# Side-chain choices in a minibinder for glucose-6-phosphate 1-dehydrogenase

A tryptophan on a loop marked the centre of this site on the target, glucose-6-phosphate 1-dehydrogenase from Haemophilus. The binder was a 70-residue protein with three helices and a long acidic loop. All structures and binding effects described here were computed, and none was measured.

Target sequence: MNSLMLNASACELFEIPFYQFAQLKKYCPADIPRIKADYKSHWERWKAINLAVSQLLGVPFAKPHIESWTNGWQVRAHFFAYFKYEYNQHSAAIFSVLLNRRRLRVCLDWHCYRADRSQINLNQYNQWWDELDFKRFGDFAVWRGDADEYGDFPILSNFSPALPELRDAQDYWCIGRTLEKPALADADPVAFIVDTIRALEPLYQRAHQI

Starting binder sequence: GKKELVDQMLALMAKMTPNEAQDVIDAFHFHVLGVEDGEDDGDDNDDPEKNFTEEELEKLLAMHQEALAR

The two are predicted to dock like this:
């Protein structure tokens, strides 16, 4: 039960002076066992939350991709997972779930590293906001793909009746919801993620329309 | 050798935010190694010299140099 809840300590995990293992070995060597243990403990909770979300979402969702807490060079500055339909496994359009030092964030997103093998291209992904219902999604956060991960995200209604134009061919919009660090202890993260993904499903489906 | 390549990688990564550095590493895993990043097998792995060939380190270094030049 407690393994499926978050609080401010989950964000505080990422508030460390150094993320590279080489820097930790040089400047904070006595802290490494504690940092690794804390990361593994919090990551196991993150994994359990995302697996619980997977069970509730069911068909046609594939198993989530749950990013490891390290890439071998550094501990990560966020935890990340994504969800897709089973028949969209080669799509760069994803439901992104991310926890960093500031917030839990759930959004429709474009995973740039997969773009060159994606079953849809960025122009197709960009269809998600064609004729977008600004009333229905009015209190959802929106941001450009290159926005500061820790920044303040405006809400969709602030742009009514239309999102600003794309700046270039690589530009795109994300849409989602956040639970800010102070709000985490009062929320059910599994329910928050499921409800947000369900709300975004029509937009995800529109991105995948030919 | 590998030690020199790893040292150069660490120097470049220090010029980036943690998220910028990991974005380049994740792209390398996906495009060069052909693996999905985020598998559970990295828990005690903090030694790049053991985990990469010299050729892989050369490619990863080049990717970081390109990212910083932008």
């Amino acid at each position: 039960m407690n393994s499926l809840m978050l609080n401010a300590s989950a964000c505080e995990l990422f508030e460390i002076p150094f993320y590279q293992f080489a820097q930790l070995k040089k400047y904070c060597p006595a802290d490494i066992p504690r940092i690794k243990a804390d990361y593994k403990s919090h990551w196991e909770r993150w994994k359990a939350i995302n697996l619980a979300v997977s069970q509730l979402l069911g068909v046609p969702f594939a198993k989530p991709h749950i990013e490891s807490w390290t890439n071998g060079w550094q501990v990560r500055a966020h935890f990340f997972a994504y969800f897709k339909y089973e028949y969209n496994q080669h799509s760069a359009a994803i439901f992104s779930v991310l926890l960093n030092r500031r917030r839990l964030r759930v959004c429709l997103d474009w995973h740039c590293y997969r773009a060159d093998r994606s079953q849809i291209n960025l122009n197709q992904y960009n269809q998600w906001w064609d004729e977008l219902d600004f009333k229905r999604f009015g209190d959802f956060a929106v941001w450009r793909g290159d926005a500061d991960e820790y920044g303040d995200f405006p809400i969709l209604s602030n742009f009514s009746p239309a999102l600003p134009e794309l700046r270039d061919a690589q530009d795109y919009w994300c849409i989602g919801r956040t639970l800010e660090k102070p709000a985490l202890a009062d929320a059910d993260p599994v329910a928050f993620i499921v409800d947000t993904i369900r709300a975004l499903e029509p937009l995800y489906q529109r991105a995948h329309q030919i | 050798g590998k030690k020199e390549l790893v040292d150069q990688m660490l120097a470049l990564m220090a010029k980036m935010t943690p998220n910028e550095a990991q974005d380049v590493i994740d792209a390398f895993h996906f495009h060069v190694l052909g693996v999905e990043d985020g598998e559970d097998d990295g828990d005690d792995n903090d030694d790049p010299e053991k985990n990469f060939t010299e050729e892989e380190l050369e490619k990863l270094l080049a990717m970081h140099q390109e990212a910083l030049a932008r």

That tryptophan, target Trp73, was surrounded by binder residues Val6, Met9, Leu10, Met13, Ile25, Pro48, Phe52, Leu57 and Leu60. The binder's second helix also lay against target Arg76, Tyr113 and Arg114. Each mutant was made from, and compared with, the baseline, meaning the best design up to that point. Residues belong to the binder unless identified as the target's.

## 1. Met9 to Ile

This substitution was predicted to be strongly beneficial. Both side chains rested against target Trp73 from helix 1. Nearby, Met13 gained contact with target Gln74, while Pro18 lost a backbone hydrogen bond to it. These shifts hardly explained so large an effect, though the less flexible isoleucine may have made a firmer seat for the ring. The mutant became the baseline.

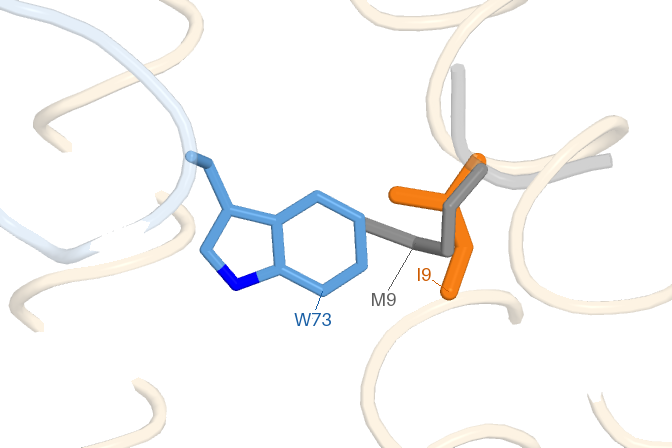
Met9 to Ile beside target Trp73, with the old side chain in gray, the new one in orange and the target in blue. Only one of the repeated predictions is pictured each time, with dashes for its possible hydrogen bonds; the text counts only contacts that most of the models share.

## 2. Gln22 to Asp and Gln at position 31

Together, Gln22 to Asp and His31 to Gln were predicted to be beneficial. In helix 2, Gln22 had hydrogen-bonded to target Arg76. Asp22 formed a salt bridge with that arginine and hydrogen bonds to target Asn71 and Gln74. Gln31 kept the histidine's hydrogen bonds but lost contact with target Asp116. Charge pairing was a plausible cause, although neither substitution was tested alone. Both were carried forward.

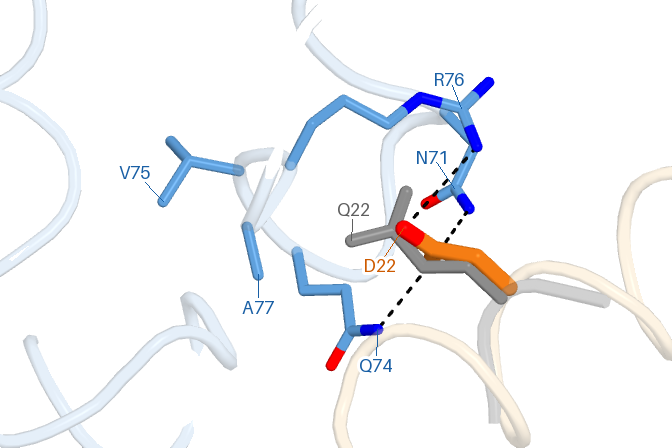
Gln22 to Asp with target Asn71, Gln74 and Arg76.

## 3. Phe30 to Tyr

The predicted effect was neutral. Either ring reached from helix 2 to target Tyr113, Arg114 and Arg117, and the added hydroxyl found no new partner. The baseline kept phenylalanine.

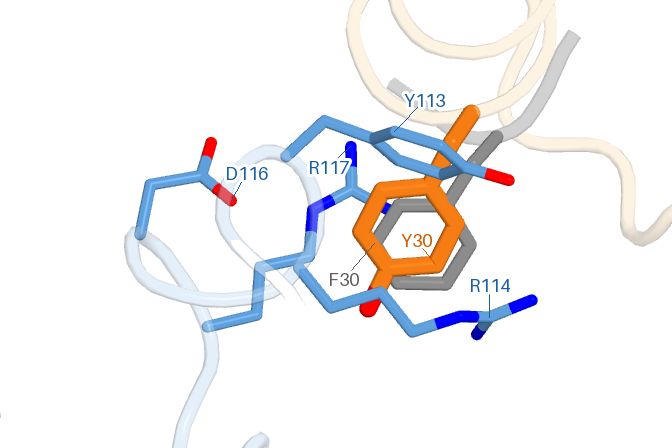
Phe30 to Tyr among target Tyr113, Arg114, Asp116 and Arg117.

## 4. Ala14 to Leu and Ala27 to Ser

This pair was predicted to be neutral and was not retained. In helix 1, Leu14 settled against target Gln20 and Gln23, which alanine had only grazed, but Met13 lost its contact with target Gln20, perhaps offsetting the gain. In helix 2, Ser27 met target Tyr113 just as alanine had.

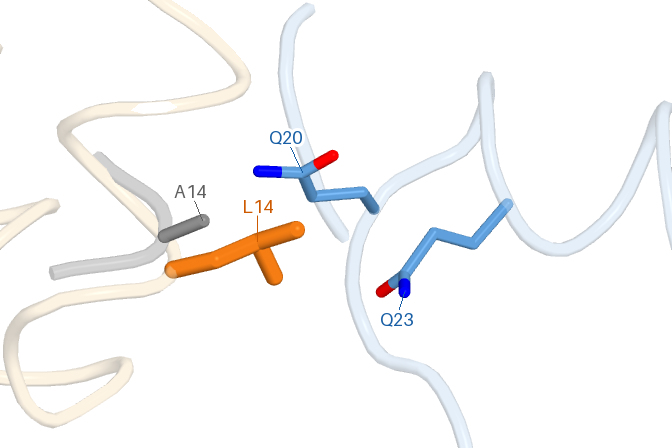
Ala14 to Leu beside target Gln20 and Gln23.

## 5. Ala14 to Glu

Glutamate here was also predicted to be neutral, so the baseline stood. Like alanine, it scarcely reached target Gln20 and Gln23, suggesting that its charge lay at the edge of the interface. Leu10 lost a backbone hydrogen bond to target Gln20 at no apparent cost.

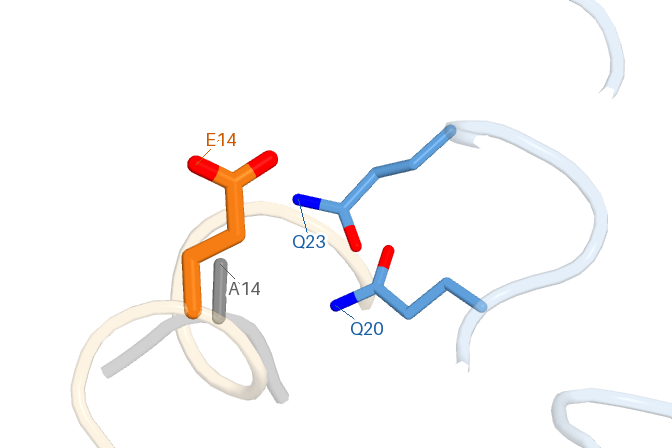
Ala14 to Glu with target Gln20 and Gln23.

## 6. Val6 to Trp and Phe30 to Gln

The combination was predicted to be strongly deleterious and was discarded. Trp6 in helix 1 still touched target Trp73, but Gln30 gave up nearly all the ring's packing on target Tyr113, Arg114 and Arg117. Asp26 and Gln31 also lost interactions with target Tyr113. That patch may need a broad aromatic face, although crowding by the bulky Trp6 could also have contributed.

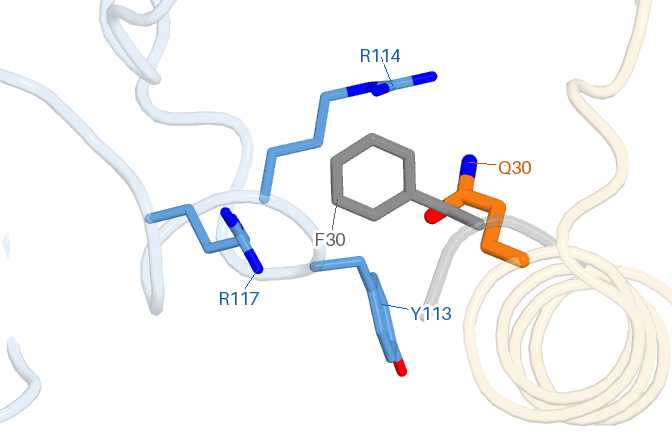
Phe30 to Gln with target Tyr113, Arg114 and Arg117.

## 7. Leu60 to Asp

This single substitution was predicted to be strongly deleterious. Leu60 had leaned on target Trp73 from helix 3. The mutant could not be placed reliably on the target, so its contacts were unknown. A carboxylate is costly to bury and probably disrupted the nonpolar pocket around the tryptophan. Leucine stayed.

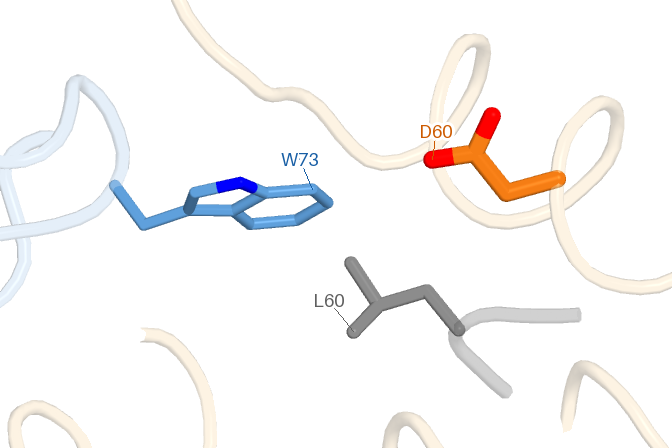
Leu60 to Asp near target Trp73, with the mutant laid onto the baseline's pose.

## 8. Ala27 to Glu and Phe30 to Tyr

The prediction for this mutant was neutral. Glu27 kept contact with target Tyr113 and added a salt bridge to target Arg114. Meanwhile, Tyr30, Asp26 and Gln31 lost interactions with target Tyr113, while Asp23 gained one. Gains and losses may have cancelled, and neither substitution was kept.

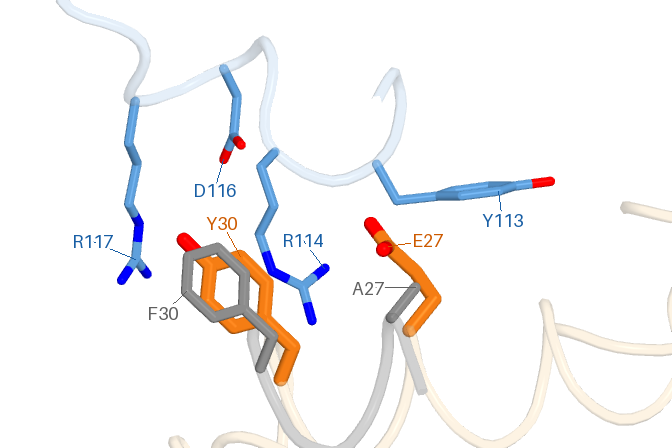
Ala27 to Glu and Phe30 to Tyr beside target Tyr113, Arg114 and Arg117.

## 9. Ala27 to Glu and Leu57 to Gln

These substitutions were predicted to be strongly deleterious and were dropped. Glu27 again paired with target Arg114. In helix 3, Leu57 had lain against target Trp73, whereas Gln57 found no lasting partner on the target. Since Glu27 had been tolerated in mutant 8, the loss of nonpolar packing at position 57 was the likelier cause, though it was not isolated.

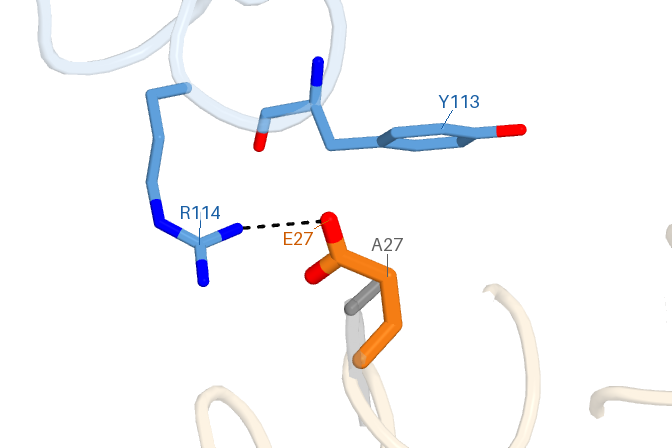
Ala27 to Glu with target Tyr113 and Arg114.

## 10. Leu10 to Phe and Pro48 to Glu

A deleterious effect was predicted, leaving the baseline unchanged. Phe10 in helix 1 kept contact with target Ala22 and Trp73 and pressed against target Gln20. In the loop, Glu48 traded proline's contact with target Trp73 for packing on target Phe21 and a salt bridge to target Lys25. The new charge pair may have been a poor exchange, or the larger Phe10 may have fitted less well.

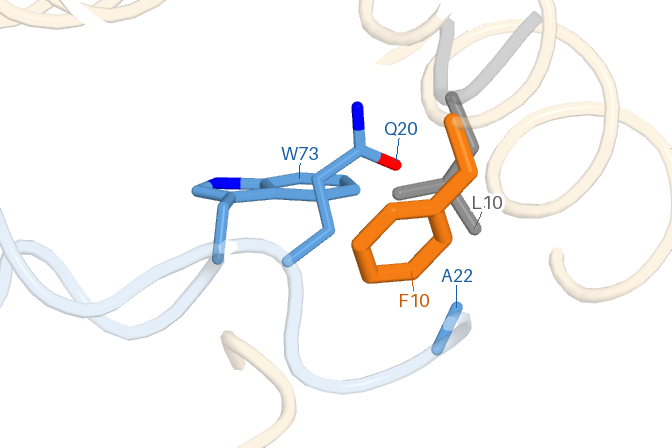
Leu10 to Phe among target Gln20, Ala22 and Trp73.

## 11. Ala14 to Ile

Isoleucine was predicted to be neutral and was not adopted. It only brushed target Gln20 and Gln23. With leucine, glutamate and isoleucine all tolerated, position 14 appeared to matter little.

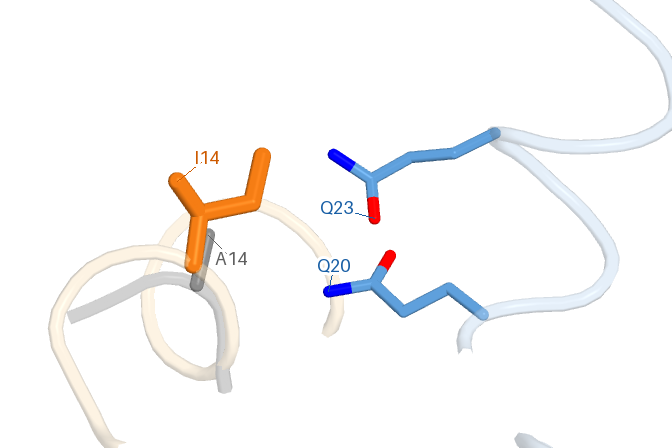
Ala14 to Ile near target Gln20 and Gln23.

## 12. Asp37 to Leu and Phe52 to Tyr

This pair of loop substitutions was predicted to be beneficial. Asp37 had formed a salt bridge with target Arg76 but also sat near the negative charge of target Glu67. Leu37 lost both interactions, rested on target Asn71 and made a backbone-to-backbone hydrogen bond with target Ser68. Tyr52 preserved ring packing on target Trp73 and added a hydrogen bond to it. Glu36 also gained hydrogen bonds to target Tyr82 and Tyr113.

Relief of charge repulsion, the new hydrogen bonds or both could have been responsible. The two substitutions entered the baseline together.

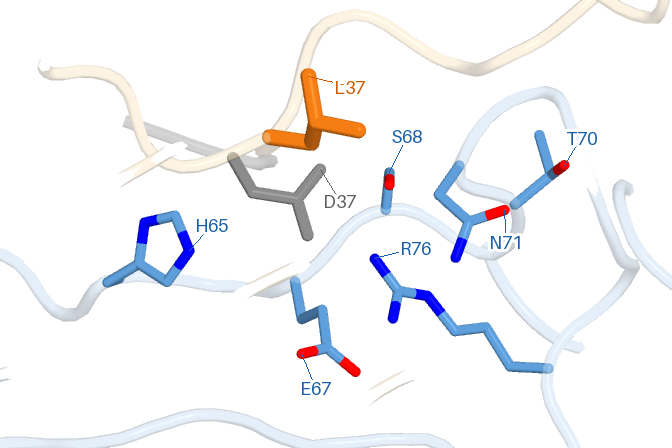
Asp37 to Leu with target His65, Glu67, Ser68, Asn71 and Arg76.

## 13. Met13 to Tyr and Pro18 to Phe

The two aromatic replacements were predicted to be deleterious and were set aside. Tyr13 in helix 1 still met target Gln20 and Trp73 but lost target Gln74. Phe18 in helix 2 kept proline's contacts with target Tyr19 and Gln74, while neighbouring Asn19 lost its hydrogen bond to target His78. The added bulk, or the loss of proline's rigidity, may have shifted this end of the binder.

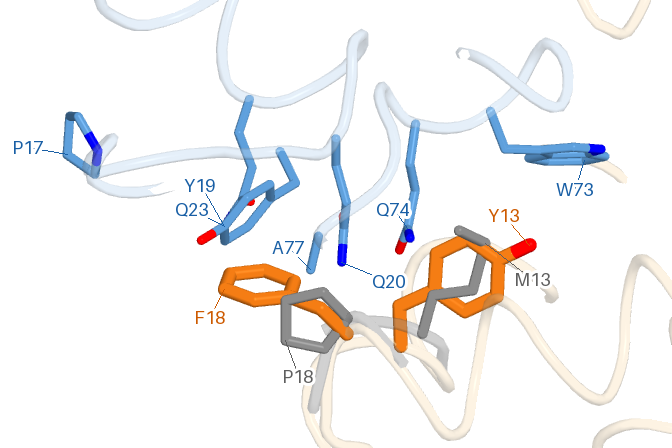
Met13 to Tyr and Pro18 to Phe with target Tyr19, Gln20, Trp73 and Gln74.

## 14. Phe30 to Tyr and Tyr52 to Met

This mutant was predicted to be neutral, and the baseline held. Tyr30 kept the ring's packing and added hydrogen bonds with target Arg114 and Arg117. Met52 stayed against target Trp73 without tyrosine's hydrogen bond. Either the changes balanced or these bonds counted for little.

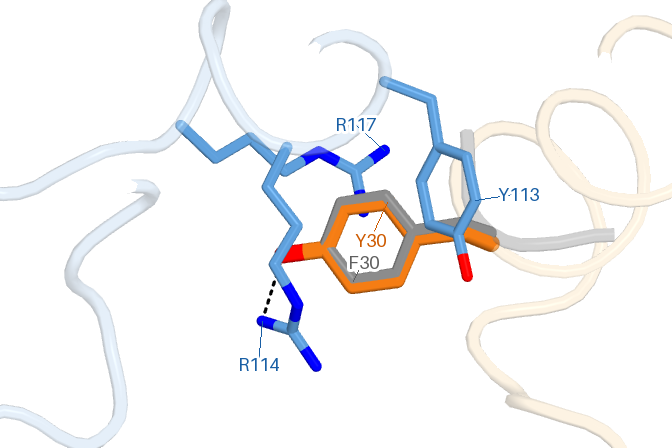
Phe30 to Tyr beside target Tyr113, Arg114 and Arg117.

## 15. Ala21 to Gln and Ile25 to Tyr

These helix 2 substitutions were predicted to be strongly deleterious and were rejected. Ala21 had hardly reached the target, whereas Gln21 hydrogen-bonded to target Asn71 and Gln74. Tyr25 kept isoleucine's contacts with target Asn71 and Trp73 and added a hydrogen bond to the backbone of that asparagine. However, Leu10, Met13 and Glu39 lost interactions with target Gln20, Gln74 and Ile66, respectively. The larger side chains may have crowded the tryptophan's loop enough to outweigh their new bonds.

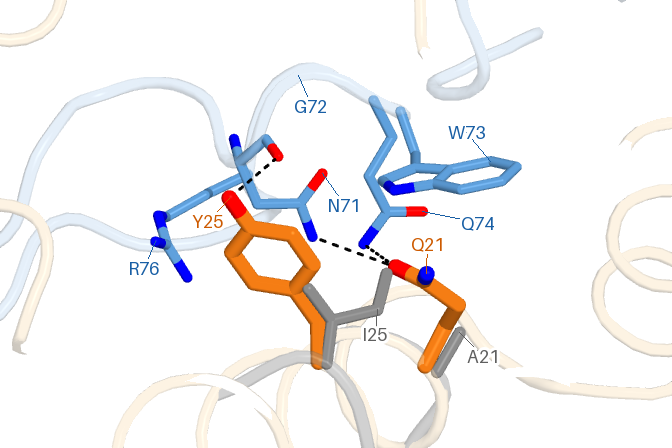
Ala21 to Gln and Ile25 to Tyr with target Asn71, Trp73 and Gln74.

## The resulting design

Mutant 12 was the best overall and was predicted to bind far better than the starting design, with a confidently modelled interface. It carried Met9 to Ile, Gln22 to Asp, His31 to Gln, Asp37 to Leu and Phe52 to Tyr.

Final binder sequence: GKKELVDQILALMAKMTPNEADDVIDAFHFQVLGVELGEDDGDDNDDPEKNYTEEELEKLLAMHQEALAR

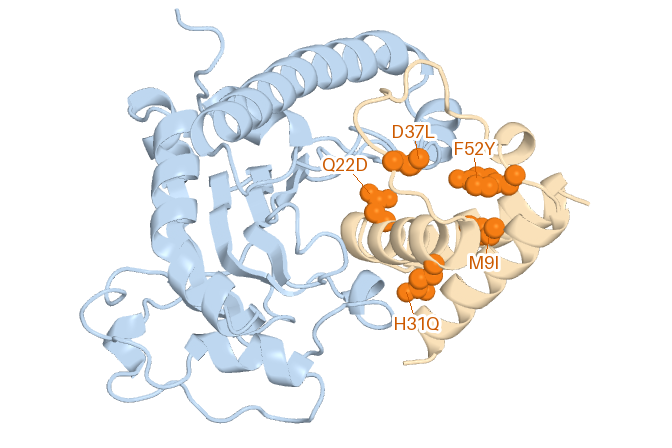
The whole final complex, with the target in pale blue, the binder in pale orange and the side chains that differ from the start as orange spheres.

## What this target wants from a binder

Above all, the predictions favored a close, largely nonpolar pocket around target Trp73, built from Val6, Ile9, Leu10, Met13, Ile25, Pro48, Tyr52, Leu57 and Leu60. Isoleucine at position 9 gave the only gain traced to a single substitution. Mutants with polar or charged side chains at 48, 57 or 60, or larger aromatics at 6, 10, 13 or 25, all fared worse. These choices looked best avoided, although only the one at position 60 was tested alone.

Around that pocket, the predictions favored designs with a short acidic side chain at 22 facing target Arg76, an uncharged one at 37 near target Glu67, and phenylalanine or tyrosine at 30 against target Tyr113, Arg114 and Arg117. Positions 14 and 27 appeared tolerant. Extra salt bridges and hydrogen bonds did not rescue mutants that appeared to disturb the tryptophan's pocket.